User: A tyrosine sits on a loop of the transcription elongation factor GreA from Actinomycetota, and I have a nanobody designed against the surface around it.

The target, possibly just one domain, is: MSETPEATWLTQEAYDRLASELEYLLTVARQDIAKKIQEAREEGDLKENGGYHAAKEEQGKIEARAARLENILANAVVGEARESNGVVEQGTVIKLTMNGSEMEFLLGSAEIAEGSDIEVYSPDSPIGTAIMGAKVGDTVSFFAPNGKEREIKILEVKNFLG

The starting nanobody is: QVQLQESGGGLVQAGGSLRLSCAASGSTTSINEATWYRQAPGKQREWVATMIGEPFIDYASSVEGRFTLSRDNAKNTVYLQMNSLKPEDTAVYYCNLHIRGRSYWGQGTQVTVSS

Computed backbone of the complex, before any changes:
């Protein structure tokens, strides 16, 4: 059984973008807000200083975002750009039909797709769950909550290049 | 960040109609999936209708033929048209939208159908 934390899959580009944001938060943003708090403190009574309270709130947001990014990056698994092996998995762009109507999307997350117009479906979504692990050429069934079956045929699988 | 605004609820007599709206603000991309749920006091939340992709739409048997789910991508809004309402439809209705791989929930809107 796996003892590792559940990993967040990221492209290298997404990882680098989040790492750069974390570096900015831990250095520039942290220092700037500390300076603003100090300046507000020097201007008078802290109880009635709206600038001080706003700066403290902003500080909290900076630290919360940084903590979230640290966790994401610590648990990230970074995928390299490679030729697709034809298997539906996180980080791939899927072309399929559902009852004959075509759909094309990235199976992944908003973090991976940042900057792109591509449609994104979560691996945890109903359609994502139904197709995970399927191969090009496979036909799989998608069952609606009311029990109706929809036929999915996998037409193409390729890696997302960001 | 994306925020959902639900509207269109209210009080209506049995046999009447309401149209619920669930609008996503702060997003420039299309809604991938939309689901409506409802919860009456003291009951578990129940599934009402789901729309996926090119609109494959499914309804709970209790509302099929009376409710219609639709989407307006230009407005980033989904609608639930509720016709031939019954007192049994009384509930708080919740919208769940999936946009770019993330799930968002509305706050709920009350629908009350009087006898």

Model: That tyrosine is the target's Y121. Numbering runs sequentially along each chain, with no antibody scheme. Every structure and effect here is a model's prediction, plausible but unverified by experiment.

User: I'd welcome your opinion on whether E33I, in CDR1, pushes affinity up or down.

Model: Up, by prediction. Both glutamate and isoleucine rest against the target's Y121, but a branched hydrocarbon probably suits the aromatic ring better than a carboxylate, which prefers water. The gain comes despite the binder's R102 now lying near the target's similarly charged R65. This variant becomes the running best.

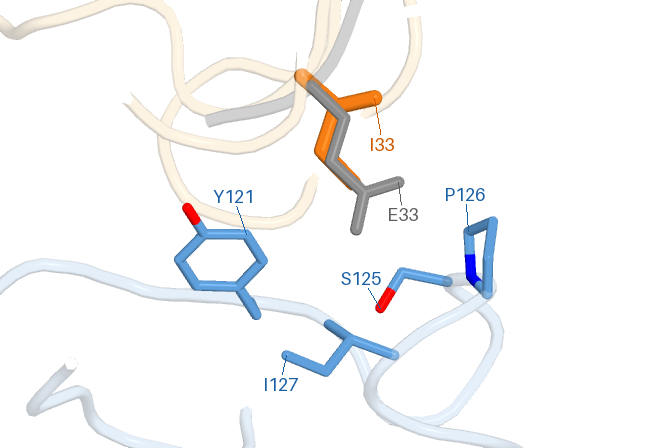
E33I beside the target's Y121, S125, P126 and I127, with the old side chain gray, the new one orange and target residues blue. Only one of the repeated predictions is pictured each time, with dashes for its possible hydrogen bonds; a bond that most other predictions lack is treated as absent in the text.

User: What does N32F, next door, do to affinity?

Model: It is predicted to lower it sharply. N32 hydrogen-bonds to the target's E119 and lies against Y121, with which it also makes a backbone hydrogen bond. The variant has no reliable docked structure, but a bulky ring lacking polar groups would presumably forfeit the E119 bond. N32 stays.

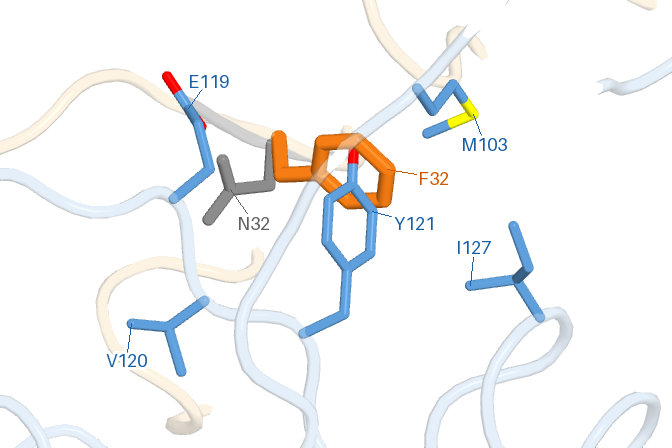
N32F overlaid on the earlier pose, near the target's M103, E119, Y121 and I127.

User: Which direction does affinity move with R102K in CDR3?

Model: Steeply downward, in the model, which cannot place the variant with confidence. R102 forms a salt bridge with the target's E111 while sitting near its positive R65 and R68. Lysine keeps the charge, so arginine's reach or broad guanidinium group may be what matters. R102 is retained.

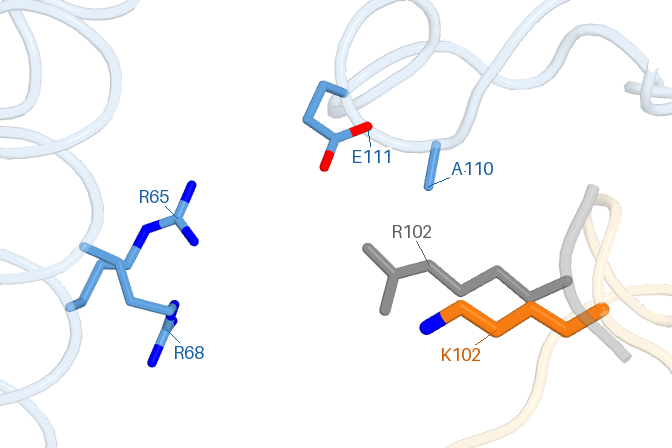
R102K with the target's R65, R68, A110 and E111.

User: Does N32D weaken binding?

Model: Yes, greatly, according to the prediction, and no dependable pose emerges. Aspartate is about the size of asparagine, but it probably replaces a hydrogen-bond donor with a negative charge facing the target's negative E119.

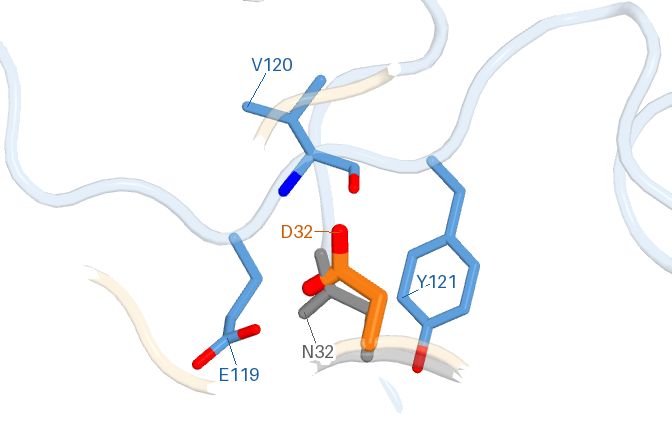
N32D superimposed on the earlier pose, with the target's E119, V120 and Y121.

User: How would N32Q change the interaction?

Model: It is expected to weaken it severely, again leaving the docking uncertain. Glutamine keeps the amide but extends it by a carbon. Taken with phenylalanine and aspartate, this suggests that the spot beside the target's E119 and Y121 needs both asparagine's chemistry and its short reach.

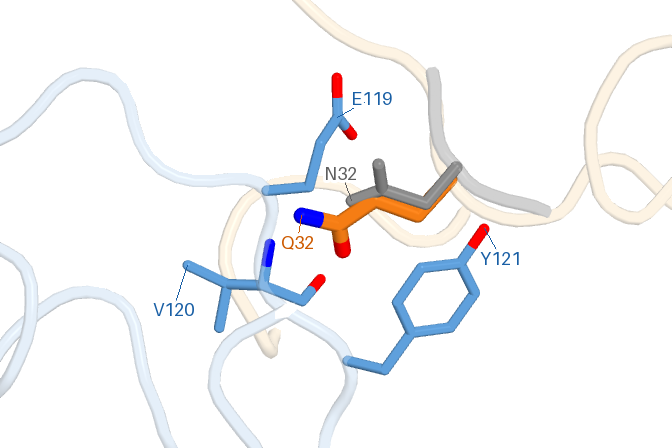
N32Q placed on the earlier pose, beside the target's E119, V120 and Y121.

User: Does F56D, in CDR2, push affinity up or down?

Model: Down, as modelled. F56 lies against the target's M98, S101 and R150. Aspartate could in principle pair with that arginine, but the variant finds no convincing binding mode. Losing a broad ring over the methionine and arginine is the likely cost, and the running best is unchanged.

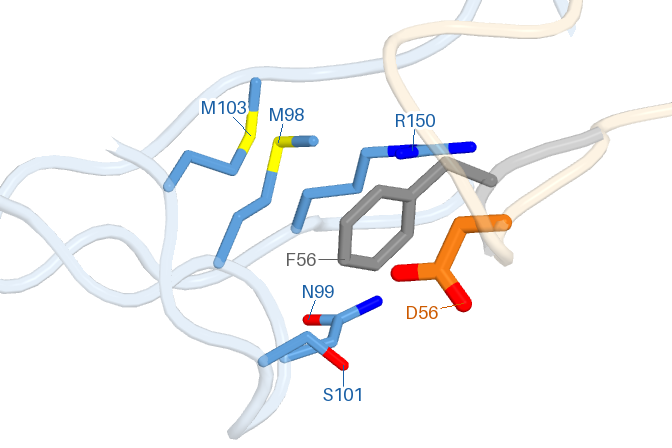
F56D among the target's M98, N99, S101, M103 and R150.

User: What does I33D do to affinity?

Model: It lowers the predicted affinity, and the placement becomes unreliable. Aspartate brings a carboxylate back to where I33 meets the target's Y121. Both acids fare worse than isoleucine, which supports a nonpolar preference here, so I33 remains.

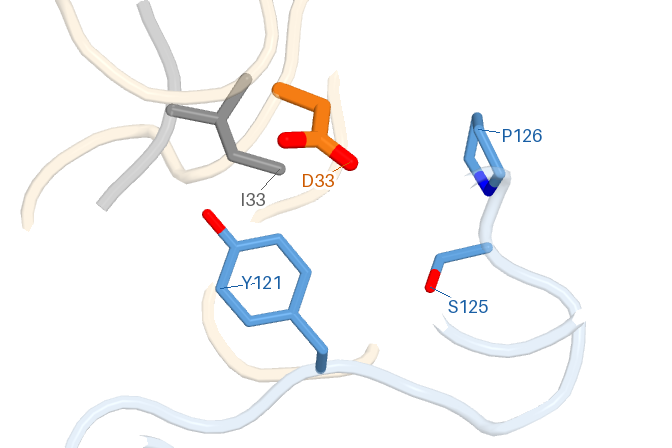
I33D next to the target's Y121, S125 and P126.

User: Which way does affinity move with P55V in CDR2?

Model: Upward, the model predicts. Proline only grazes the target's S101. Valine nestles against M98, S101 and M103, and makes a backbone hydrogen bond to N99. The methionines plausibly welcome its branched side chain, while removing proline frees the backbone.

Nearby, the binder's F56 trades the target's S101 for F142. The binder's D58 gains a hydrogen bond to the target's N146, and its E64 a salt bridge to K148, so the benefit may be distributed. V55 joins I33 in the running best.

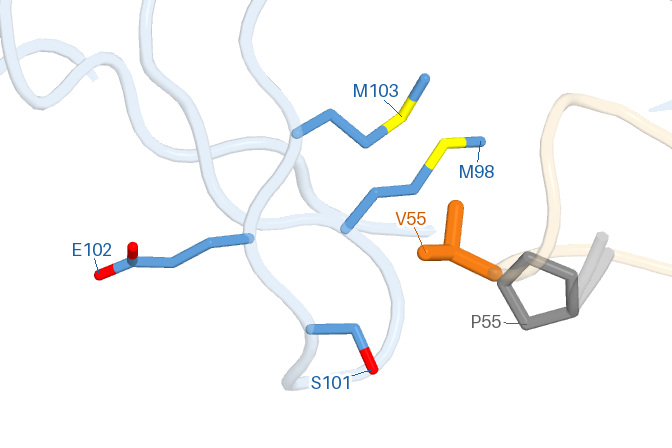
P55V with the target's M98, S101, E102 and M103.

User: Does H98W, in CDR3, weaken binding?

Model: Yes, in the prediction it does. Histidine touches the target's S125, whereas tryptophan spreads over S122, D124, S125 and P126. The binder's W47 also gains contact with the target's A144, and its I52 with M98. However, the hydrogen bonds from binder V55 to target N99 and from binder D58 to target N146 disappear. The large ring may nudge the binder without gaining much from this mostly polar patch. H98 is kept.

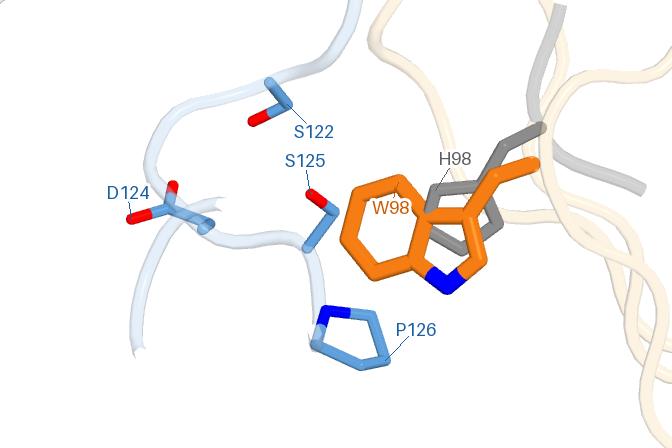
H98W against the target's S122, D124, S125 and P126.

User: How would D58Q, in CDR2, change the interaction?

Model: It would weaken it substantially, going by the model, which gives no trustworthy complex. D58 hydrogen-bonds to the target's N146 and forms a salt bridge with R150. Glutamine is longer and neutral, so the lost charge pairing is a likely cause. D58 stays.

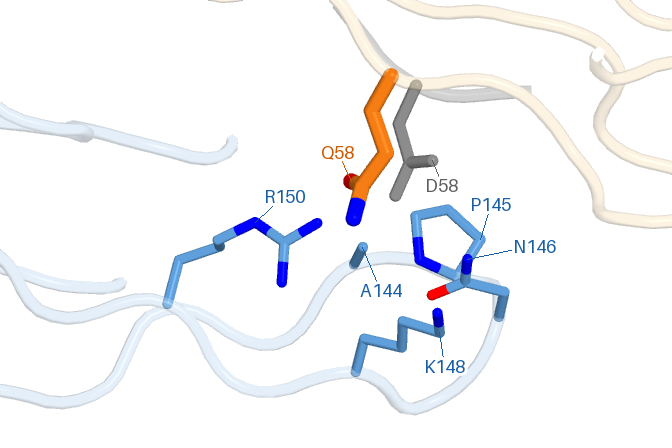
D58Q near the target's A144, P145, N146, K148 and R150.

User: What's your view on whether F56Y pushes affinity up or down?

Model: Up, computationally. Tyrosine covers the same target residues as phenylalanine, namely M98, F142 and R150, consistent with this spot favoring a ring over aspartate. Elsewhere, the binder's D58 loses its hydrogen bond to the target's N146, while its R102 is no longer close to the target's R65. No hydrogen bond appears for the new hydroxyl, so the contacts don't clearly explain the gain. The running best now carries I33, V55 and Y56.

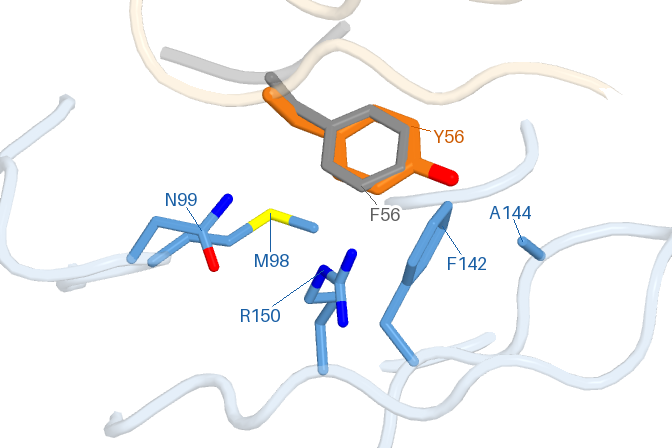
F56Y with the target's M98, N99, F142, A144 and R150.

User: What does H98W do to affinity with Y56 in place?

Model: Nothing meaningful; predicted affinity holds about steady. Tryptophan again extends from the target's S125 to S122, D124 and P126. The binder's W47 picks up the target's A144, its I52 picks up I127, and its Y59 switches a backbone hydrogen bond from the target's N146 to K148. In neither background does the wider contact bring a gain, so H98 remains.

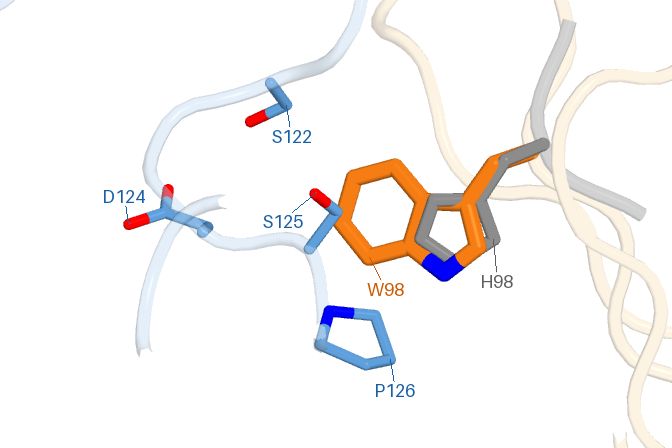
H98W in the Y56 background, beside the target's S122, D124, S125 and P126.

User: Which direction does affinity move with G101R in CDR3?

Model: Far downward, by prediction, with no credible pose. G101 makes a backbone-to-backbone hydrogen bond with the target's V120. Such a close approach probably leaves little room for a side chain, or needs backbone angles that glycine adopts most easily. The substitution is not carried forward.

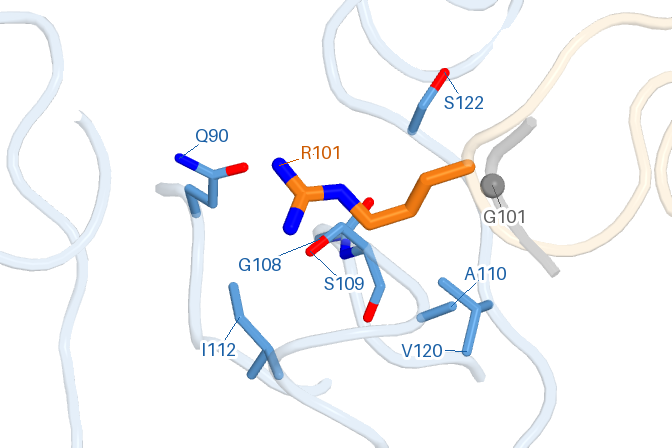
G101R overlaid on the earlier pose, among target residues including G108, S109, A110, V120 and S122.

User: Does Y59N, in CDR2, weaken binding?

Model: Yes, the model expects it to. The backbone hydrogen bond from position 59 to the target's N146 survives, but neighboring contacts change. The binder's V55 loses the target's N99, S101 and M103, while the binder's I52 and I57 gain M98, and I57 also reaches F142. The tyrosine may therefore help indirectly, by holding CDR2 in shape. Y59 is retained.

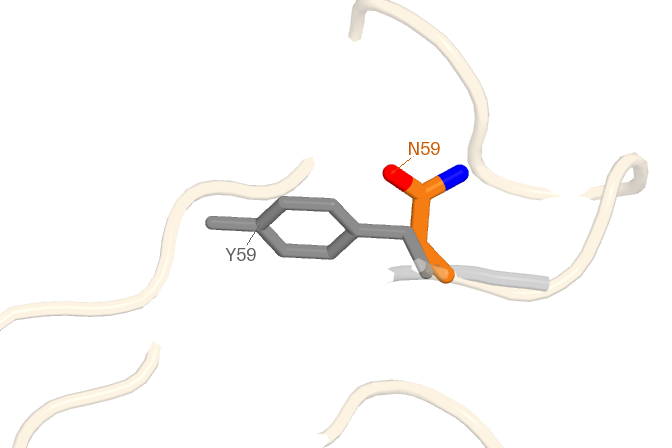
Y59N, with no target residue near enough to be drawn.

User: How would G101P change the interaction?

Model: It is predicted to weaken it drastically, and the docking is unresolved. Proline restricts the backbone and has no amide hydrogen, either of which could upset the pairing with the target's V120. Together with arginine, it points to a need for glycine's small size or flexibility.

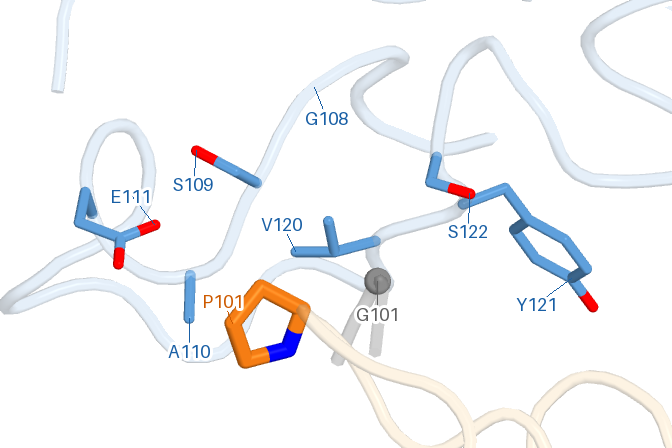
G101P superimposed on the earlier pose, near target residues including A110, E111, V120 and Y121.

User: Which design comes out best overall?

Model: The one combining E33I, P55V and F56Y. Its predicted binding is far better than the starting nanobody's, though the modelled interface is only moderately confident.

Its sequence is: QVQLQESGGGLVQAGGSLRLSCAASGSTTSINIATWYRQAPGKQREWVATMIGEVYIDYASSVEGRFTLSRDNAKNTVYLQMNSLKPEDTAVYYCNLHIRGRSYWGQGTQVTVSS

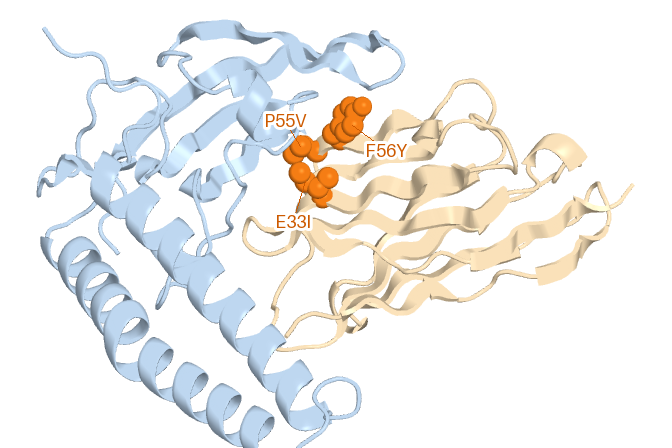
The whole final complex, with the target pale blue, the binder pale orange and the side chains that differ from the start as orange spheres.

User: So what does this target want from a binder?

Model: Around the target's E119 and Y121, the predictions favor a short amide at binder position 32 and a nonpolar side chain at 33. Over the target's M98, M103, F142 and R150, they favor valine at binder position 55 and an aromatic ring at 56, with tyrosine ahead of phenylalanine. The binder's D58 supplies negative charge for the target's K148 and R150, and Y59 seems to support CDR2.

In CDR3, they favor glycine at 101 for backbone pairing with the target's V120, and arginine over lysine at 102, although the final model no longer shows its salt bridge to the target's E111. The binder's R100 hydrogen-bonds to the target backbone at A113, S116 and I118, while its W47 rests on P145 and N146, but no variant tests either.

The predictions argue against acids at binder positions 32, 33 and 56, a longer or bulkier side chain at 32, neutralizing 58, asparagine at 59 and replacing G101. Tryptophan at 98 adds contact without any predicted benefit.